The surface this binder covers on the CRISPR-associated endoribonuclease Cas2 is a stretch of β-strands and neighbouring loops, where aliphatic and aromatic side chains lie among polar and charged ones. The binder is a helical miniprotein of 80 residues. Every structure and every effect on binding described here is predicted by computation, not measured.

Target sequence: MQVILVYDIIEKRVARVLKVCKKYLYWVQNSVFDGEITEAKLEKLKAELKKIINEKEDSIIIYTFKSTRYTKREIIGIKKGGEEIIL

Starting binder: MSAYERLAQRILEEVRERGLPDDEYRELESVVNQFPPGDDFAIFMAKQVVRNVRTDPVLVKALIAVLRSELERIREAAAQ

Modelled complex:
């Protein structure tokens, strides 16, 4: 299944998050990753990220495209006010 | 004009009709027109822009960035 991952991680943790994401996905640009991944590997990625992030300070959004019609959106950590993430 | 090119044009018309901002439209148009004809990934991702342009600007920006990054990877591989 195709996945897009977007994150907003504070400076002291961002290098570790980047290293983990690179194990599973392609680095597109600052804070954006994409790729095809199995559900099992996606759960493993989420578990690794949860060990690194502080859910009160950091934000990760994961978009999963399970079919041409179905997109799942998941947020790990704080939900930023839309204005900071949207732009 | 190929079937791919006709489909790409219909997708671009639709995102414009649904209100994709001009700068993002120009970027999407440029990238889609540079993909090899019949590229399934390009069409799939461009269709995701159509579906999300009215509701999720974060995803739309990411989709366009993903398309640009994939095009760059294809062009770099061809140049090597």
């Amino acid at each position: 299944m195709q996945v897009i991952l977007v994150y907003d991680i504070i400076e002291k943790r961002v290098a570790r998050v980047l290293k983990v994401c690179k194990k599973y996905l392609y680095w597109v640009q600052n804070s954006v990753f994409d790729g095809e991944i199995t559900e099992a590997k996606l759960e493993k990625l989420k578990a690794e990220l949860k060990k690194i992030i502080n859910e009160k300070e950091d934000s990760i959004i994961i978009y999963t495209f399970k079919s041409t019609r179905y997109t799942k959106r998941e947020i790990i950590g704080i939900k930023k006010g839309g204005e900071e993430i949207i732009l | 004009m190929s079937a791919y090119e006709r489909l790409a044009q219909r997708i671009l018309e639709e995102v414009r009709e649904r209100g994709l901002p001009d700068d993002e439209y120009r970027e999407l148009e440029s990238v889609v027109n540079q993909f090899p004809p019949g590229d399934d990934f390009a069409i799939f991702m461009a269709k995701q822009v159509v579906r999300n342009v009215r509701t999720d600007p974060v995803l739309v920006k990411a989709l366009i960035a993903v398309l640009r990054s994939e095009l760059e990877r294809i062009r770099e591989a061809a140049a090597q």

At the start, the binder's helix 3 sets F44, Q48 and R51 against the region of target F65 and T68. D56, in the following loop, reaches target Y63, and helix 4 runs across target I4, V28, Q29 and D34. Each design is made from the parent, meaning the best design so far, and is compared with it. Swaps always name binder residues.

The first design makes M45W in helix 3, where methionine only grazes target I4. Predicted binding is about the same, and the parent stays. The tryptophan lies against target Q2, I4 and F65, and the binder shifts so that its Q48 hydrogen-bonds to the backbone of target T68. Added contact evidently need not mean a better design.

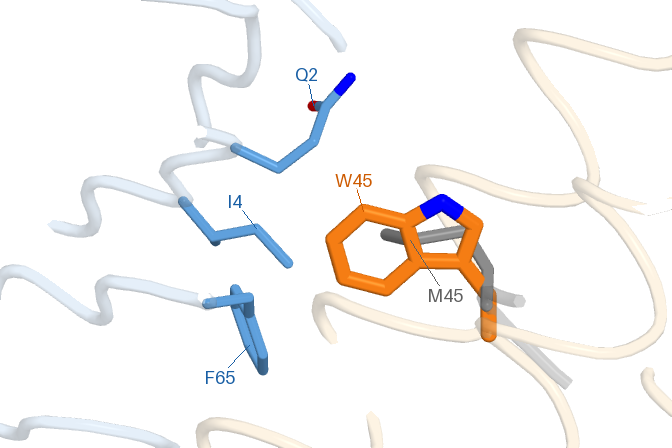
M45W beside target Q2, I4 and F65, with the old side chain gray, the new one orange and target residues blue. These views use one predicted model apiece and draw its polar contacts as dashes; the description keeps to bonds found in a majority of the models.

R68K replaces a helix 4 arginine that hydrogen-bonds to target Q29. The modelled interaction hardly changes, so arginine remains. Lysine finds no lasting partner, but the binder shifts and its Q48 bonds to the backbone of target T68, which may offset the loss.

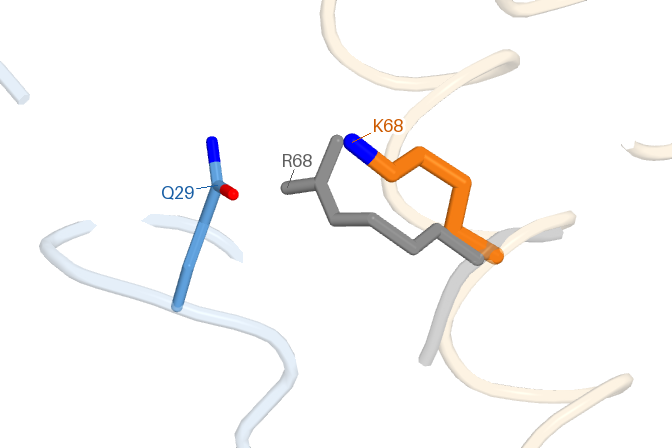
R68K with target Q29.

D39N alters a loop residue that has no stable contact with the target. This is a better predicted binder and becomes the parent. Asparagine makes no stable contact either, but the binder resettles, bringing M45 onto target Q2 and V58 onto target G82. Removing a negative charge may act indirectly; nothing at position 39 itself explains the gain.

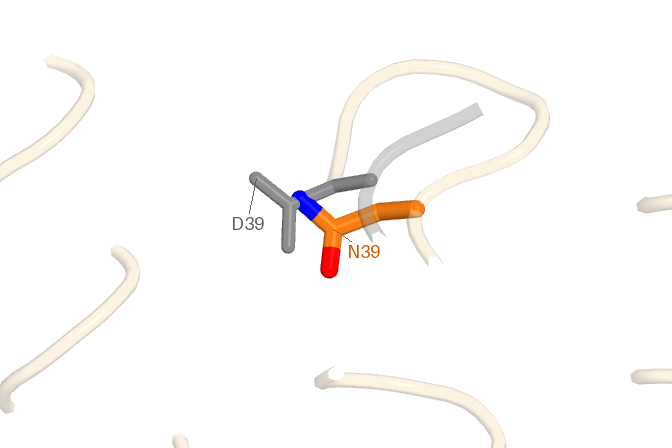
D39N, with no target residue near enough to draw.

In helix 4, A62I enlarges an alanine that lightly brushes target I4, V6, V32 and L87. The result is a predicted loss, and alanine stays. Isoleucine contacts target I4 and I86, and some contacts form elsewhere, but binder D56 lets go of target Y63 and binder M45 leaves target Q2. The extra bulk probably displaces the binder from a better fit.

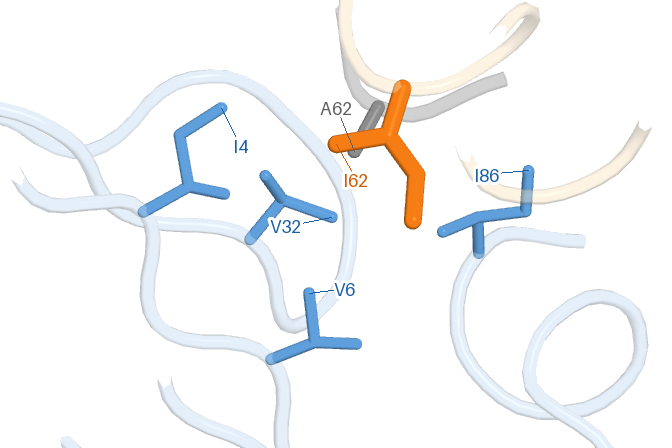
A62I among target I4, V6, V32 and I86.

L59M and A65G come together in helix 4, where the leucine rests on target Y63 and the alanine on target Q29. The modelled interaction gets much weaker, and both are dropped. The binder can no longer be placed reliably. Glycine may loosen the helix and flexible methionine may fit less snugly, but their effects cannot be separated.

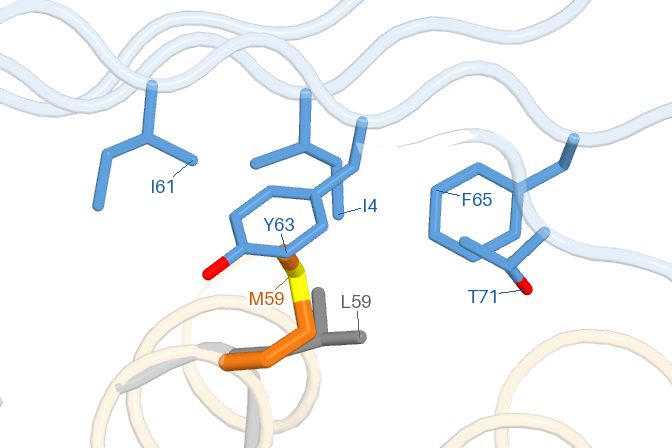
L59M overlaid on the parent's pose, with target I4, I61, Y63, F65 and T71.

F44L removes a helix 3 ring that lies against target F65. It makes a far poorer predicted binder and is not kept. No trustworthy pose emerges, which suggests that the smaller leucine cannot replace the broad contact between two aromatic rings.

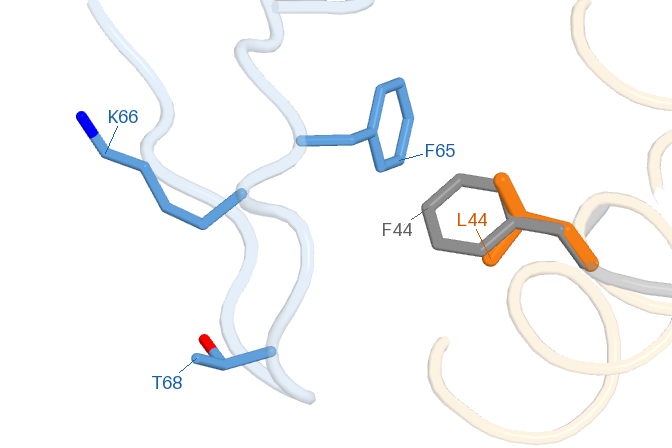
F44L overlaid on the parent's pose, with target F65, K66 and T68.

Near the start of helix 4, V58I adds one carbon to a side chain touching target G82. The swap is expected to enhance affinity and is carried forward. Isoleucine settles against target I85, while farther along the helix binder R73 gains a salt bridge to target D34. A longer hydrophobic group plausibly fills the space beside this target loop better.

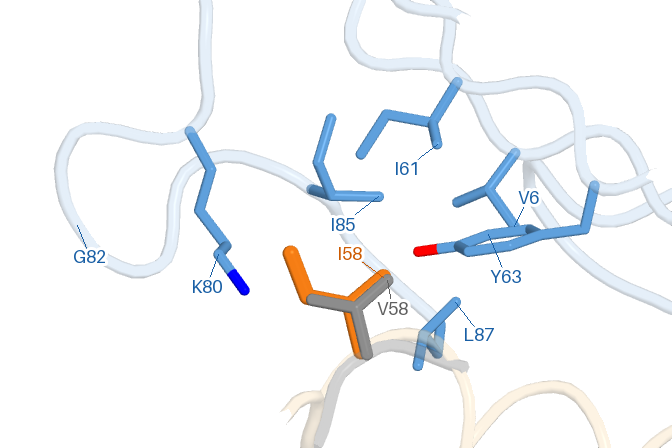
V58I with nearby target residues, including I61, Y63, G82 and I85.

D22E lengthens an acidic side chain in helix 2 that has no regular target partner. Predicted affinity is essentially unchanged, and the parent stands. Glutamate also has no partner, so keeping the same charge away from the interface seems to matter little.

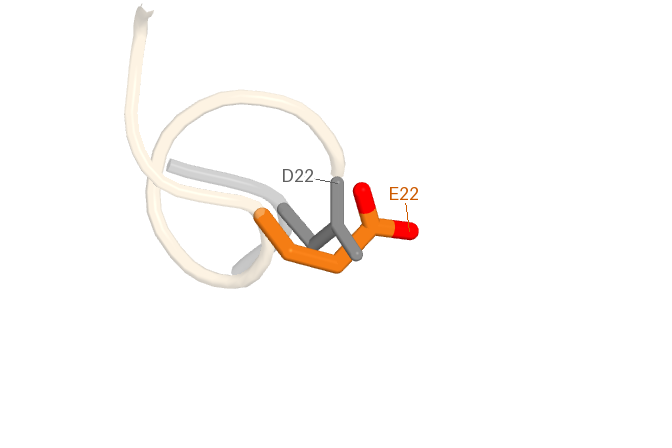
D22E, with no target residue within drawing range.

The next design pairs R51Q with I58D. The helix 3 arginine hydrogen-bonds to the backbone of target T68, and the isoleucine leans on target I85. A large predicted loss follows, and neither swap is kept. There is no dependable pose to inspect. Putting a charge into a hydrophobic contact is probably costly, though losing the arginine may also contribute.

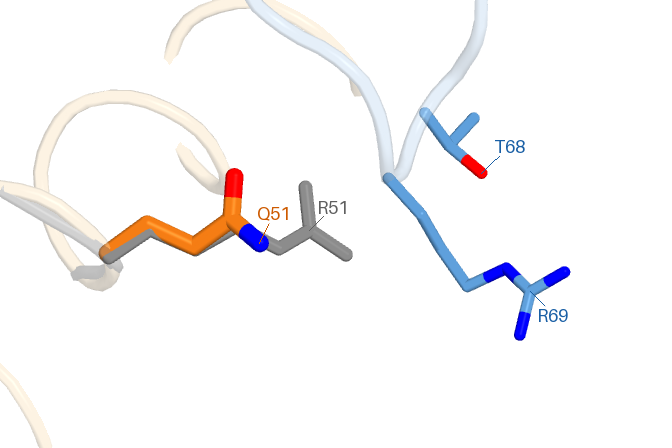
R51Q overlaid on the parent's pose, with target T68 and R69.

V66L changes a helix 4 valine seated against target I4 and D34. The modelled interaction becomes far weaker, so valine stays. The binder's placement turns uncertain, perhaps because leucine reaches too far where the helix lies close to the strands.

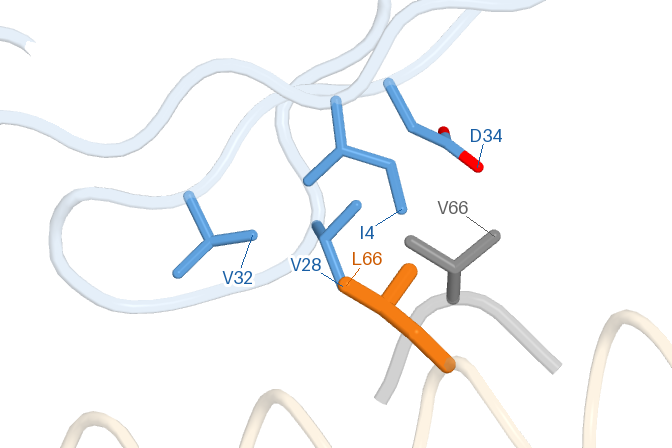
V66L with target I4, V28, V32 and D34.

L59F and R73Y put two aromatic residues into helix 4. In the parent, the leucine touches target Y63, and the arginine lies along target Y26 while pairing with target D34. This design is a much poorer predicted binder and is set aside. It has no well-defined pose. Crowding at position 59, the missing salt bridge or both could be responsible.

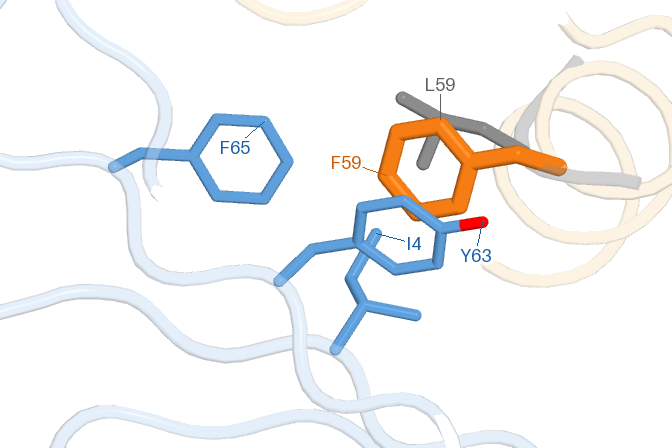
L59F overlaid on the parent's pose, with target I4, Y63 and F65.

L59V changes only that leucine next to target Y63. It is expected to reduce affinity sharply, and leucine is retained. Again the complex cannot be modelled with confidence. This time position 59 alone is responsible, possibly because valine is too short, and branches too near the backbone, to fill the same space.

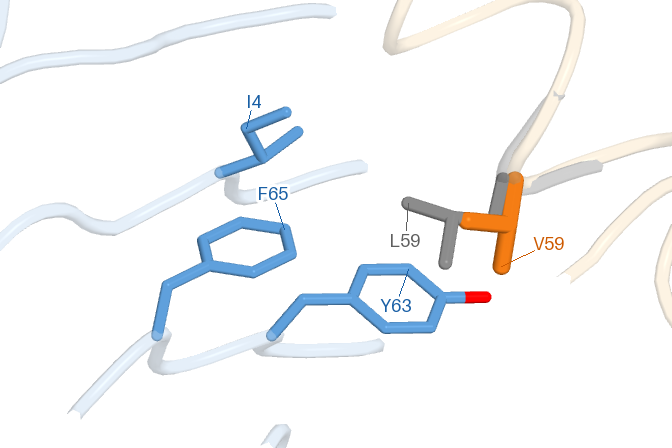
L59V overlaid on the parent's pose, with target I4, Y63 and F65.

E70R reverses the charge of a helix 4 glutamate with no persistent target contact. The modelled interaction gets stronger, making this the new parent. The arginine forms a salt bridge with target D34. The likely benefit is twofold: a negative charge near that aspartate disappears, and a complementary positive one takes its place.

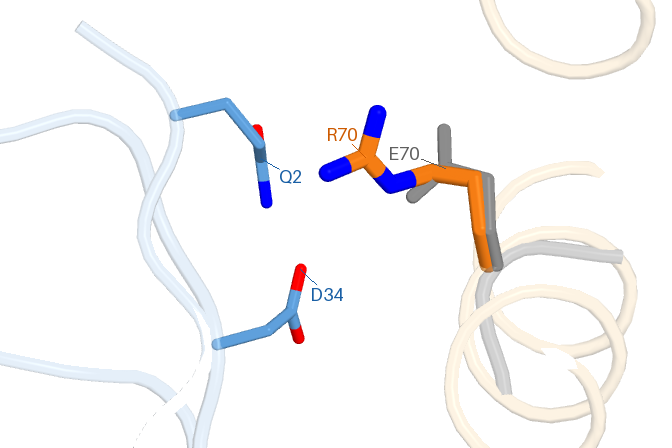
E70R with target Q2 and D34.

D56R reverses a charge in the loop between helices 3 and 4. This aspartate touches and hydrogen-bonds to target Y63, and forms a salt bridge with the target's own R73. The predicted loss is large, and aspartate stays. The new arginine merely skims target Y63, T71 and R73, and binder I58 loses contact with target I61. Facing one positive charge with another probably undoes a polar anchor.

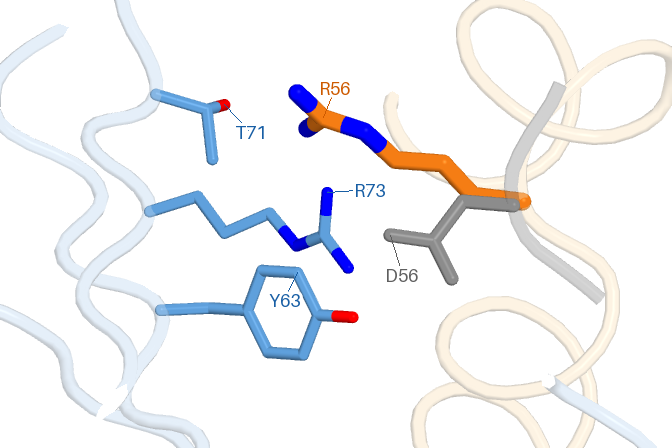
D56R with target Y63, T71 and R73.

L59I exchanges the leucine on target Y63 for its isomer. The design is a poorer predicted binder and is not adopted. Isoleucine touches target I4, Y63 and F65, so lack of contact does not explain the result. Like valine, it branches near the backbone, which may suit this helical site less well; its greater size could be why it fares less badly than valine.

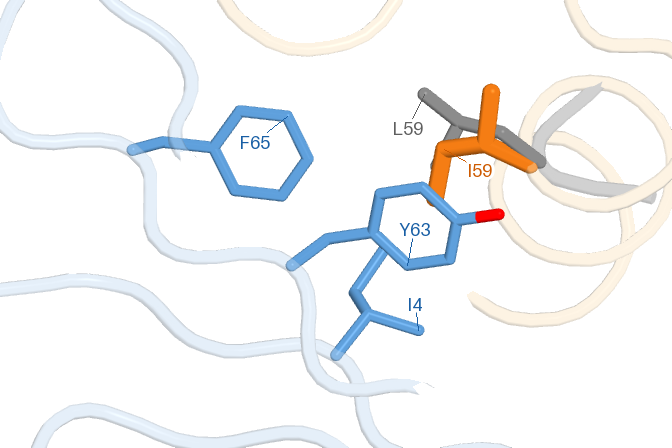
L59I against target I4, Y63 and F65.

Q48D is combined with K61P. The helix 3 glutamine rests on target F65 and hydrogen-bonds to target T71 and the T68 backbone, while the helix 4 lysine has no settled partner. Affinity is expected to fall steeply, and the parent is unchanged. No reliable binding arrangement is found. Aspartate may be unable to make glutamine's bonds, and proline may distort the helix, so either could be the cause.

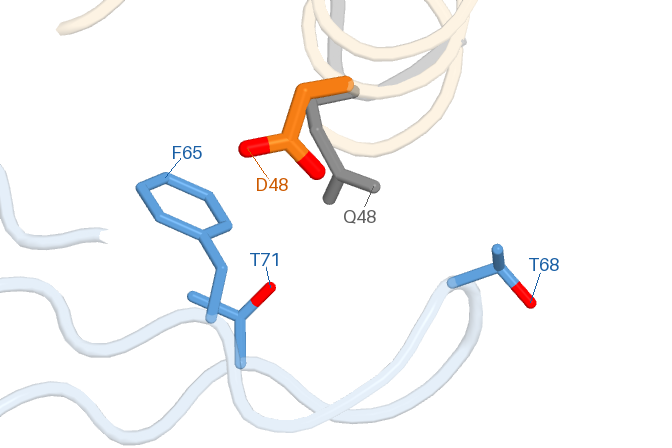
Q48D overlaid on the parent's pose, with target F65, T68 and T71.

E72R replaces another helix 4 glutamate that lacks a consistent target contact. The prediction comes out about level, and the swap is left behind. Arginine only brushes target V28, while binder M45 loses target I4 and binder R73 loses its bridge to target D34. Set beside E70R, this suggests that added positive charge needs an acidic partner within reach.

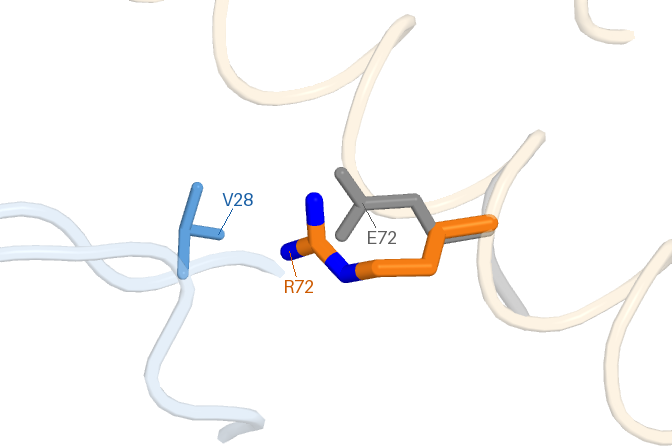
E72R with target V28.

N52H and L63I are made together. The helix 3 asparagine has no stable target contact, and the helix 4 leucine sits on target I4. The pair brings a predicted gain and becomes the parent. Histidine lies against target T71 and hydrogen-bonds to it, whereas isoleucine scarcely reaches target I4. Binder F41 also meets target Q2, and binder M45 meets target F65. The histidine's bond is an appealing explanation, but neither swap is tested alone.

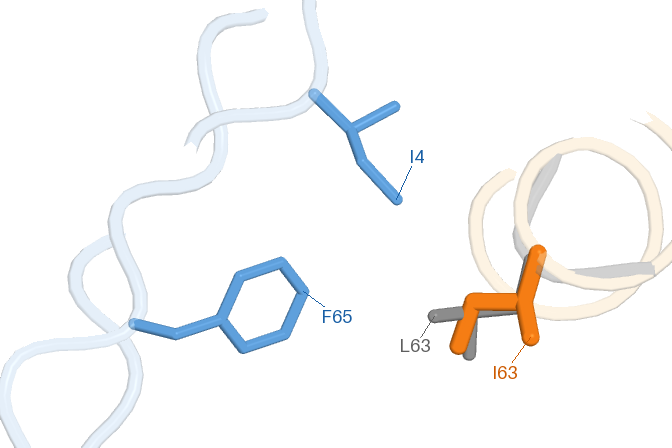
L63I with target I4 and F65.

That design is the best overall. It carries D39N, N52H, V58I, L63I and E70R, is a far better predicted binder than the start, and has a confidently modelled interface.

Final binder: MSAYERLAQRILEEVRERGLPDDEYRELESVVNQFPPGNDFAIFMAKQVVRHVRTDPILVKAIIAVLRSRLERIREAAAQ

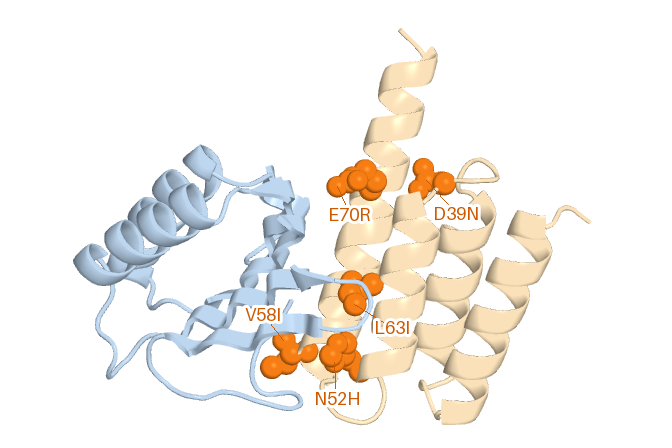
The whole final complex, with the target pale blue, the binder pale orange and side chains that differ from the start as orange spheres.

On this surface of Cas2, the predictions favor closely fitted hydrophobic side chains: aromatic F44 against target F65, isoleucine at 58 beside target I85, leucine specifically at 59 on target Y63, and compact A62 and V66 near target I4. Around these they favor matched charges, with binder D56 facing target Y63 and R73, and binder R70 and R73 facing target D34. Binder Q48, R51 and H52 add hydrogen bonds along target T68, R69 and T71, although their individual worth, like that of binder R73, is not isolated.

The predictions argue against extra bulk at 62 or 66, a reshaped side chain at 59, loss of the ring at 44 and a positive charge at 56. Less certainly, since they appear only in paired swaps, an acid at 48 or 58 and glycine or proline within helix 4 are also best avoided.